Interviewer: The target is bacterial peptide deformylase: MILRIRALGDPVLREPARPVTEFGPSLRTLFDDMVETMVAAPGVGLAAPQVGLSLRLFVFDDGETGPMFMANPELLEPVGELLEDEGCLSIPGPYYPTPRHARVRCAGQDLEGEPYEMIGEGLLARIFQHETDHLDGMLYIDRLDEEGRRDVMAQLRRIEMGLSEPGRTAPEETEPEETEPEETTKD

The starting minibinder is: SKYNRPIEEAKEKVDSLSIEELREIVENKKFEPYEEWLERLKDSEFPDPLMQKIFFRGYARLRLKELEQ

Predicted complex (target, then binder):
């Protein structure tokens, strides 16, 4: 099932997520749905808050074994610096160079609740840091200086204006903004 | 945008593939058209070649599932 991706402004994206304590069949169903959602978007990572669930878990693709699950992650032994463009499925459209550590060790639990860990370097290090931030109510724009945040918001506003200007002939209506999956590539 | 175009091109390519071709991609088997595609994408400004591989295989997996229903 494709889940609805929550966009910037949804309170769930700013809440600290709760630990995963149940590792039963419903968690496997959630994993399958989040993987399908991530792949269809498309993205390389997706955190549970982004689909409206305040749980400390995310899914990701490492480019080798295919989609994987991480619960209750802890990032350890950060090393080095990486500065590459990041986007987010919850901030559809903009990309901006985002400072990260070049290498981290991500330790957590699999779908059965068994401990496991991975070393992330490069893209995988960005994925682990980006998705773990979501679990703390943080977005990549929180890692930017004032100029970067302003640039991202200007990009987003420009995208929204392009969508809102064509052919309008009716008075403005008060409709709730909906968060929808974007087709753009995100971490 | 420059970030959407490579994604759209990957989807169009995948939609043209046979079930057998999709299985080879999903199973990470060597498949000459897929590797030639990756080689052309190395010069792409964005997304990163590894991200493009992930997207291509992910969409191929979804397409294969759709066709095998």
């Amino acid at each position: 099932m494709i889940l609805r991706i929550r966009a910037l402004g949804d309170p769930v994206l700013r809440e600290p997520a709760r630990p995963v304590t149940e590792f039963g069949p419903s968690l496997r169903t959630l994993f399958d749905d989040m993987v399908e959602t991530m792949v269809a978007a498309p993205g390389v990572g997706l955190a549970a808050p982004q689909v409206g669930l305040s749980l400390r878990l995310f899914v990701f693709d490492d480019g080798e074994t295919g989609p994987m699950f991480m619960a209750n992650p802890e990032l350890l032994e950060p090393v080095g610096e990486l500065l590459e463009d990041e986007g987010c499925l919850s901030i559809p459209g903009p990309y901006y160079p985002t400072p990260r550590h070049a290498r981290v060790r991500c330790a957590g639990q699999d779908l059965e609740g068994e401990p496991y860990e991975m070393i992330g370097e490069g893209l995988l290090a960005r994925i682990f840091q980006h998705e773990t931030d979501h679990l703390d109510g943080m977005l990549y724009i929180d890692r930017l200086d004032e100029e970067g945040r302003r640039d991202v918001m200007a990009q987003l506003r420009r995208i929204e204006m392009g969508l809102s200007e064509p052919g309008r002939t009716a008075p403005e209506e008060t409709e709730p903004e909906e968060t929808e999956p974007e087709e753009t590539t995100k971490d | 945008s420059k970030y959407n175009r490579p994604i759209e091109e990957a989807k169009e390519k995948v939609d043209s593939l046979s079930i057998e071709e999709l299985r080879e991609i999903v199973e990470n088997k060597k498949f000459e058209p897929y590797e030639e595609w990756l080689e052309r994408l190395k010069d792409s400004e964005f997304p990163d070649p590894l991200m493009q591989k992930i997207f291509f295989r992910g969409y191929a997996r979804l397409r294969l599932k759709e066709l095998e229903q």

Designer: All structures and binding outcomes here are computed, not measured.

Interviewer: The first trial is Pro47Val. Does it bind more poorly than the starting design?

Designer: No, predicted binding is comparable. The pose shifts, but neither proline nor valine holds a steady target contact from this binder loop. The starting design remains the running best.

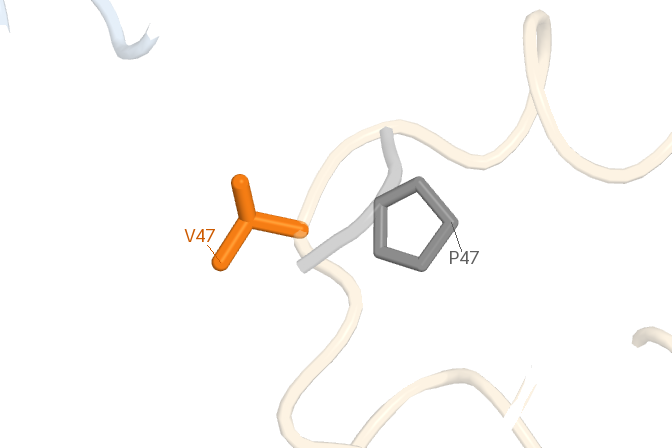
Pro47Val, with the old binder laid onto the new pose, the old side chain gray and the new one orange; target residues, blue when shown, are too distant to draw. Here and below, any dashes link polar atoms that lie close in one sampled model; only those that persist from model to model count as bonds in the text.

Interviewer: Is Ile54Lys likely to make the binder stickier?

Designer: No, it is predicted to be far less sticky. Ile54, in the binder's fourth helix, rests against target Val44, Asp61 and Gly63, and with lysine no reliable pose emerges. Burying a charge there probably costs more than the nearby aspartate can repay.

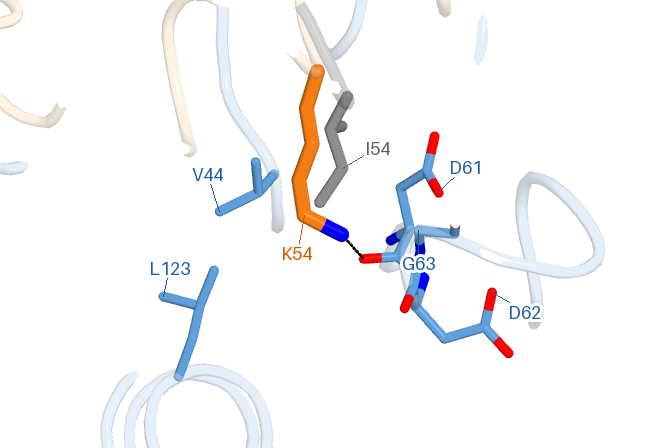
Ile54Lys, with target Val44, Asp61, Gly63 and Leu123.

Interviewer: Is Met51Glu likely to hurt the interaction?

Designer: Yes, it is expected to hurt. Met51, also in helix 4, lies against target Leu123, while the glutamate variant cannot be placed with confidence. A carboxylate is presumably a poor partner for that nonpolar side chain.

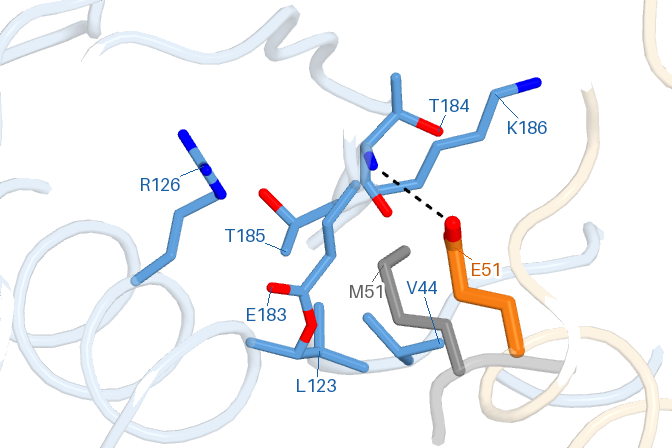
Met51Glu, with target Val44, Leu123 and Arg126.

Interviewer: What is Gly58Val likely to do to binding?

Designer: Diminish it greatly, the predictions say. Gly58 in helix 4 only grazes target Val39, yet valine leaves the binding pose uncertain. I infer that having no side chain here lets the helix lie close to the target.

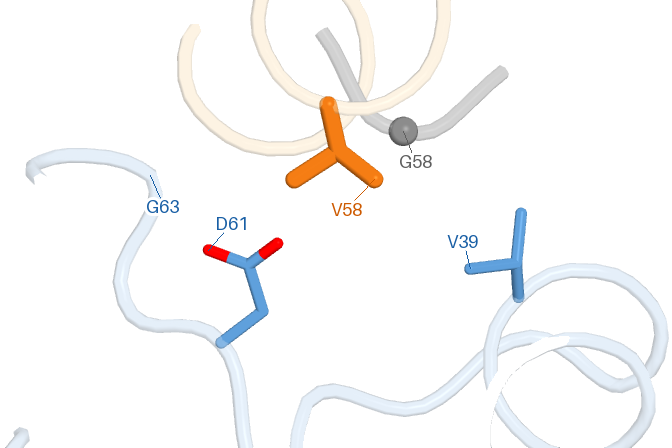
Gly58Val, with target Val39, Asp61 and Gly63.

Interviewer: Which direction does affinity move with Tyr3Phe?

Designer: Predicted affinity stays about where it is. Tyr3 in helix 1 leans on target Tyr95, which phenylalanine merely brushes in a shifted pose. Neither the hydroxyl nor that close contact seems essential.

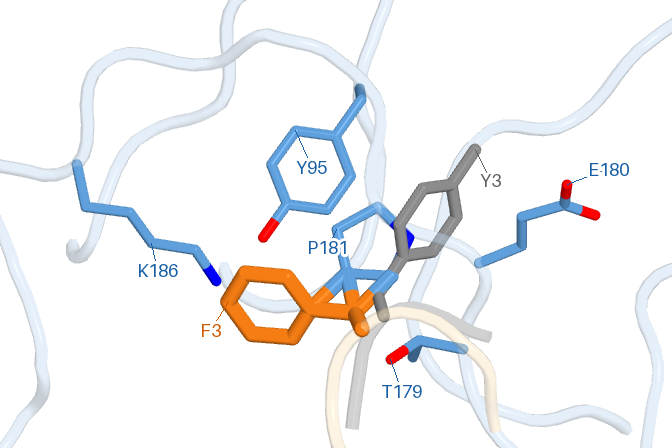
Tyr3Phe, with the old binder overlaid on the new pose, near target Tyr95, Pro181 and Lys186.

Interviewer: Does the Leu50Tyr variant bind more poorly than the running best?

Designer: Yes, its computed binding is weaker. Leu50 in helix 4 meets target Leu123, a good nonpolar match, whereas tyrosine yields no convincing pose. Its rigid ring and hydroxyl may not fit the space.

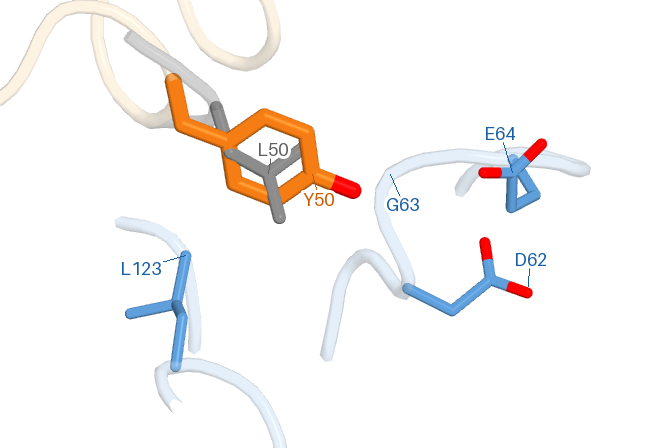
Leu50Tyr, with target Asp62, Gly63, Glu64 and Leu123.

Interviewer: Is Leu50Met likely to make the binder stickier?

Designer: No, predicted binding is essentially unchanged. In a shifted pose, methionine keeps the contact with target Leu123 and also reaches Gly63. The site seems to accept a pliable nonpolar chain more readily than tyrosine's ring. With no clear gain, Leu50 stays.

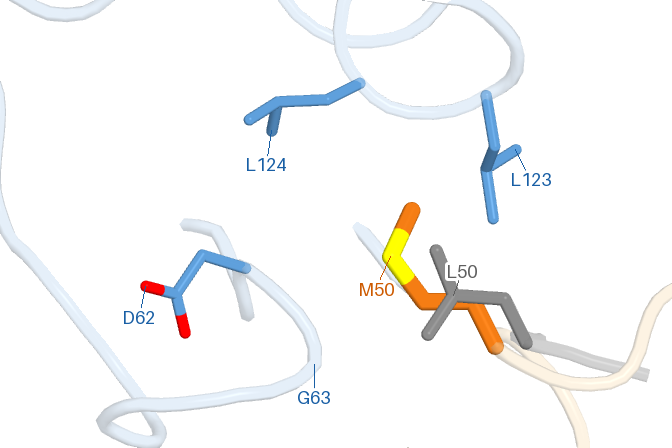
Leu50Met, with target Gly63, Leu123 and Leu124.

Interviewer: Would Leu62Gly hurt the interaction?

Designer: Yes, the predicted loss is large. Leu62 in helix 4 covers target Val39 and Ala40, and without it there is no dependable pose. Glycine removes the nonpolar side chain and tends to loosen helices, and either effect could contribute.

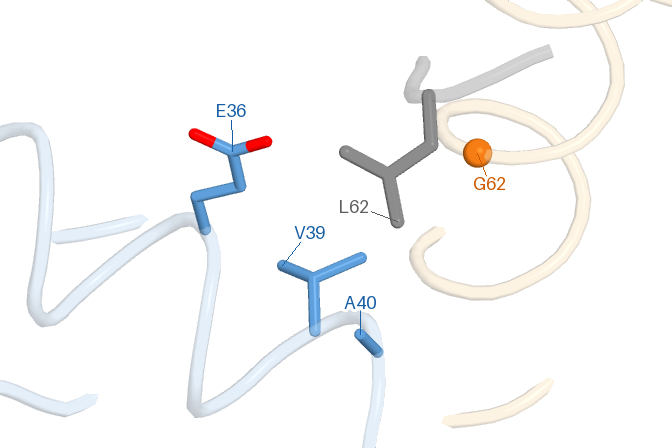
Leu62Gly, with target Glu36, Val39 and Ala40.

Interviewer: What is Glu45Arg likely to do to binding?

Designer: It is predicted to enhance it greatly, and this variant becomes the running best. Glu45, in a binder loop, has no lasting target contact. Arginine lies against target Pro42 and Tyr95 and makes a backbone hydrogen bond to Tyr95. Its long chain and flat, charged tip may suit those rings.

The pose also shifts. Binder Lys29 gains packing and a salt bridge with target Glu64, and binder Phe46 meets target Pro42. Meanwhile, binder Tyr3 leaves target Tyr95, and binder Phe55 leaves target Gly43 and Val44. Some of the benefit may come from this wider rearrangement.

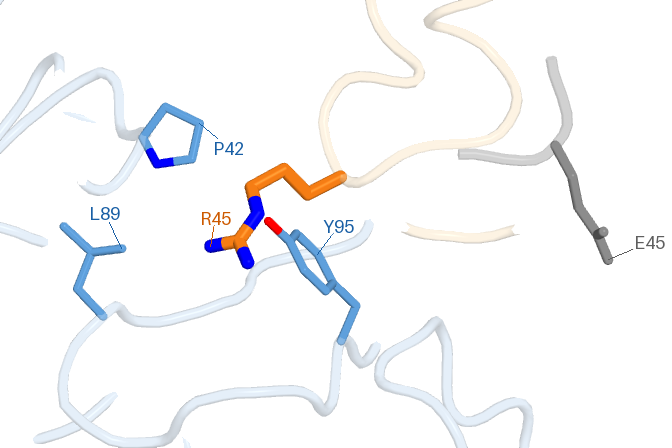
Glu45Arg, with the old binder overlaid on the new pose, beside target Pro42, Leu89 and Tyr95.

Interviewer: With Arg45 carried forward, which way does Met51Glu move affinity?

Designer: Sharply downward, as modelled. Methionine here sits against target Val44 and Leu123, and glutamate touches the same residues. The likely problem is chemical, since a charged group gives up water to lie against a nonpolar patch.

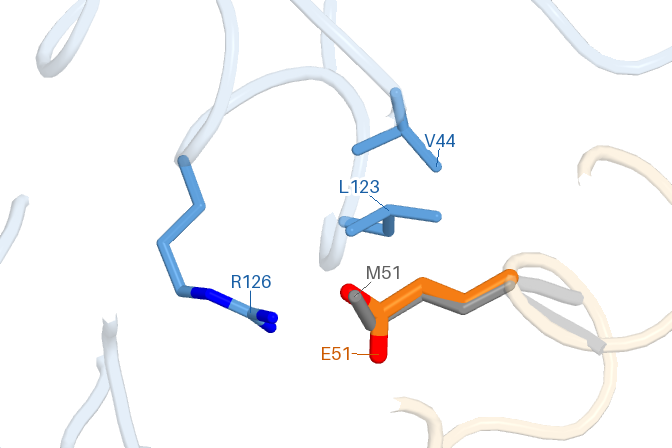
Met51Glu, with target Val44, Leu123 and Arg126.

Interviewer: Does Pro47Lys bind more poorly than the running best?

Designer: No, computed binding is similar. Although the pose moves, lysine, like proline, finds no steady partner on the target from this loop. The swap is not kept.

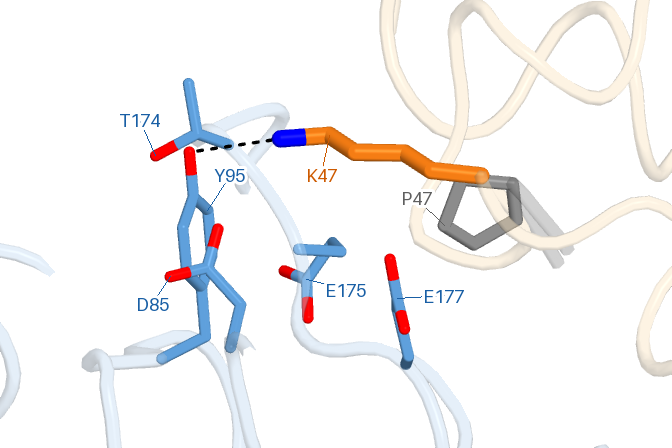
Pro47Lys, with target Asp85, Tyr95, Glu175 and Glu177.

Interviewer: Is Leu17Phe likely to make the binder stickier?

Designer: No, it is expected to be less sticky. Neither residue at this loop position engages the target consistently, but binder Lys29 loses its packing and salt bridge with target Glu64, and binder Arg61 loses its salt bridge with target Asp61. The larger ring may act indirectly, by disturbing the binder's own fold.

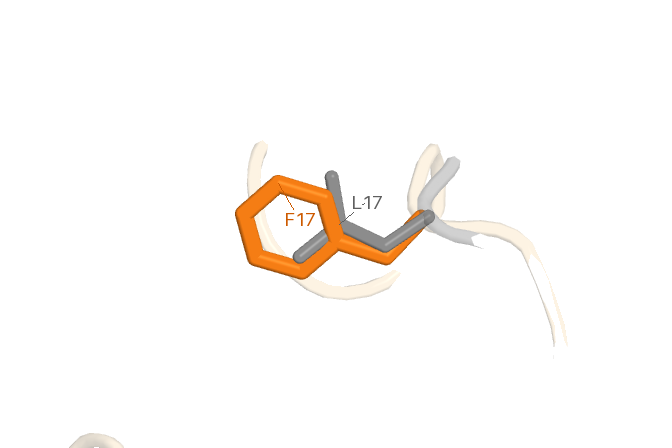
Leu17Phe, with no target residue near enough to draw.

Interviewer: Is Phe46Leu likely to hurt the interaction?

Designer: No, it is predicted to help, and it joins Arg45 in the running best. Both side chains reach from the binder loop to target Pro42, but with leucine the pose shifts and binder Lys29 gains a hydrogen bond to the backbone of target Gly63. The smaller nonpolar group may let the binder settle more snugly.

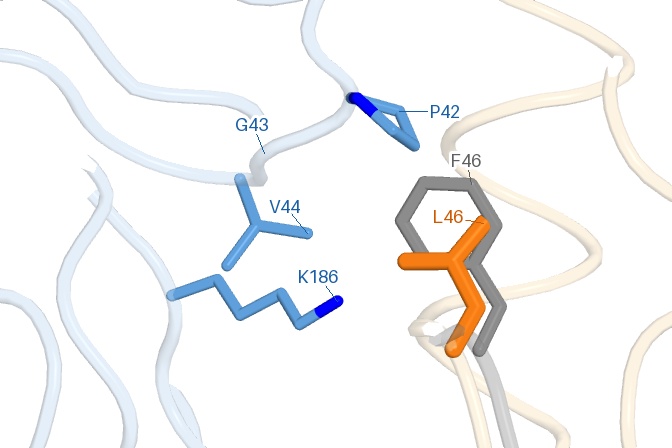
Phe46Leu, with target Pro42, Gly43 and Val44.

Interviewer: With Arg45 and Leu46 in place, what is Met51Glu likely to do?

Designer: Diminish predicted binding. Methionine now contacts target Val44 and Thr184. In a shifted pose, glutamate meets target Val44 and Leu123 and forms a salt bridge with target Arg126. Even that pairing apparently fails to repay the cost of placing a charge against nonpolar residues.

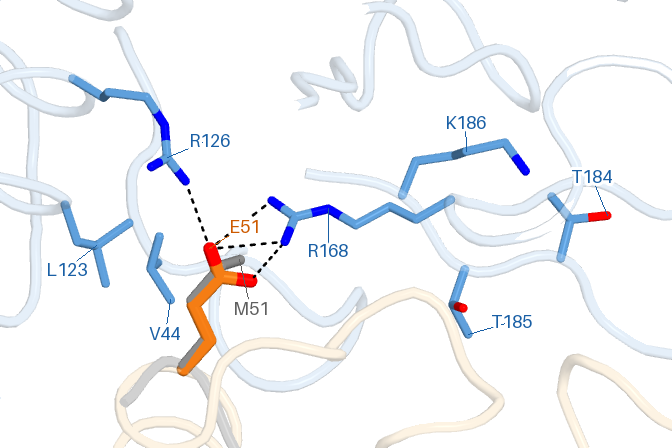
Met51Glu, with target Val44, Leu123, Arg126 and Thr184.

Interviewer: Which direction does affinity move with Arg45Thr?

Designer: Downward, by the computation. Threonine rests against target Tyr95 but lacks the backbone hydrogen bond that arginine makes to it. As the pose shifts, binder Tyr3 leaves target Pro166, and binder Lys29 loses its hydrogen bond to target Gly63 and its packing against Glu64. Binder Lys53 and Arg57 bond to the Gly63 backbone instead, apparently without making up the difference. Arginine seems to support a better overall seating.

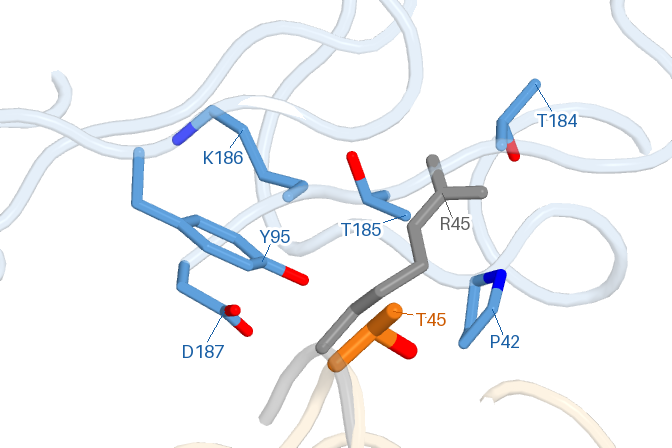
Arg45Thr, with the old binder overlaid on the new pose, beside target Pro42, Tyr95 and Thr184.

Interviewer: Does Ser44Thr bind more poorly than the running best?

Designer: No, modelled binding is comparable, so Ser44 stays. This loop serine has no steady target contact, and threonine only skims target Arg168. In the shifted pose, binder Arg45, Pro47 and Lys53 gain contacts with target Pro42, Arg168 and Gly63, respectively. However, binder Lys29 and Arg61 lose their salt bridges, and Lys29 its hydrogen bond, so the changes may roughly cancel.

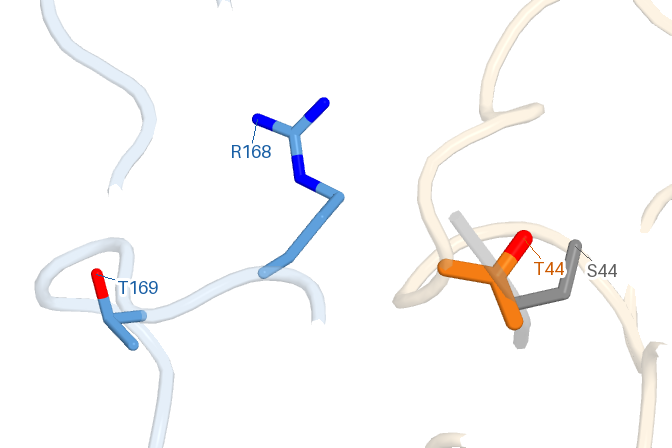
Ser44Thr, with target Arg168 and Thr169.

Interviewer: Is Pro47Lys likely to make the binder stickier now that Leu46 is its neighbor?

Designer: No, predicted binding weakens. Proline has no steady target contact, and lysine scarcely reaches target Asp85. The pose shifts, costing binder Arg45 its hydrogen bond to target Tyr95. Binder Lys29 loses its packing against target Glu64, and its bond to target Gly63 passes to binder Lys53. Since this swap is neutral beside Phe46, its effect seems to depend on the surrounding loop.

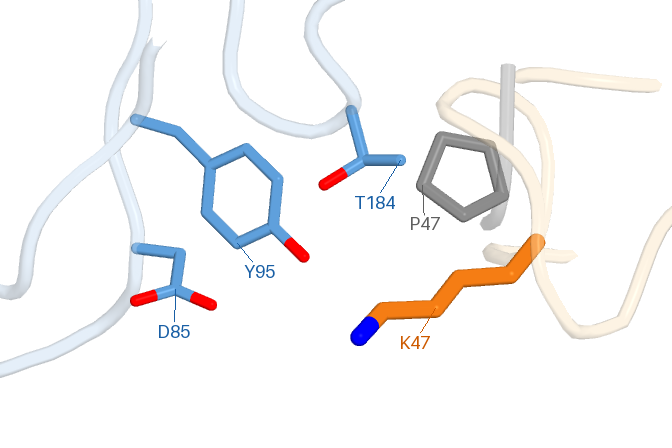
Pro47Lys, with target Asp85, Tyr95 and Thr184.

Interviewer: Would Ile54His hurt the interaction?

Designer: Yes, it is predicted to hurt badly. Histidine retains isoleucine's contacts with target Val44 and Asp61, but not Gly63. In the altered pose, binder Pro47 meets target Tyr95, while binder Lys29 loses its packing against target Glu64 and binder Arg61 its salt bridge with target Asp61. Together with the lysine result, this suggests the site needs a compact nonpolar side chain.

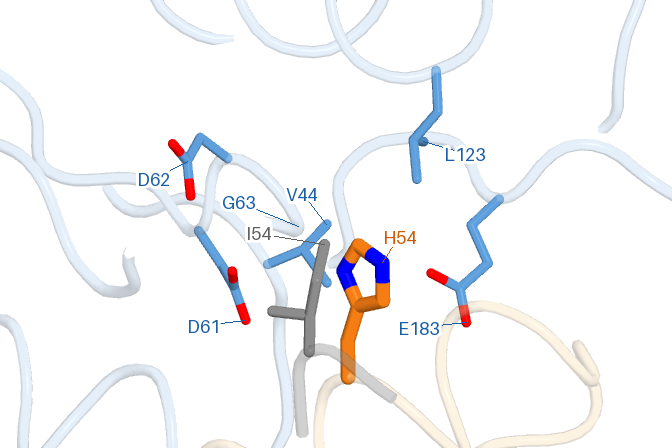
Ile54His, with target Val44, Asp61, Gly63 and Leu123.

Interviewer: Which design is best overall?

Designer: The Glu45Arg/Phe46Leu variant, predicted to bind far better than the start. Its sequence is: SKYNRPIEEAKEKVDSLSIEELREIVENKKFEPYEEWLERLKDSRLPDPLMQKIFFRGYARLRLKELEQ

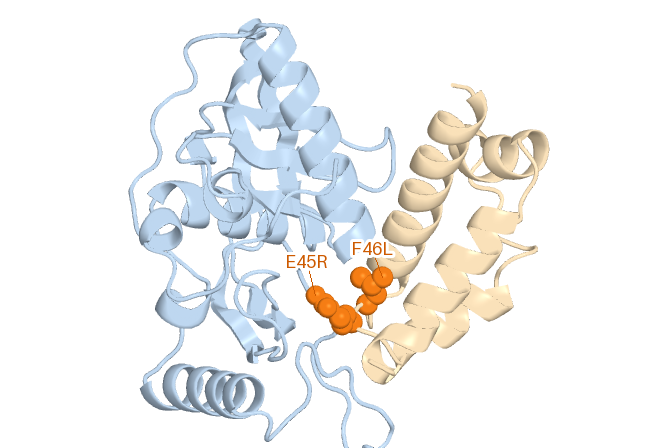
The whole final complex, with the target pale blue, the binder pale orange and the Glu45Arg/Phe46Leu side chains as orange spheres.

Interviewer: What does this target want from a binder?

Designer: The predictions favor a helix with a closely fitting nonpolar face. Binder Ile54 and Met51 cover target Val44, binder Leu62 covers target Val39, and leucine or methionine at binder position 50 meets target Leu123. Glycine at 58 appears to leave room for that close approach.

In the adjoining binder loop, they favor arginine at 45, with its backbone bond to target Tyr95, and leucine over phenylalanine at 46, against target Pro42. Around this core, binder Lys29, Arg61 and Lys65 pair with target Glu64, Asp61 and Asp32, though no swap tests those salt bridges directly.

Conservative swaps at binder positions 3 and 44 make little predicted difference, while tolerance at 47 depends on context. The predictions argue against glutamate at 51 even when it finds a salt bridge, lysine or histidine at 54, added bulk at 58, aromatic rings at 17 or 50, and removing the side chain at 62.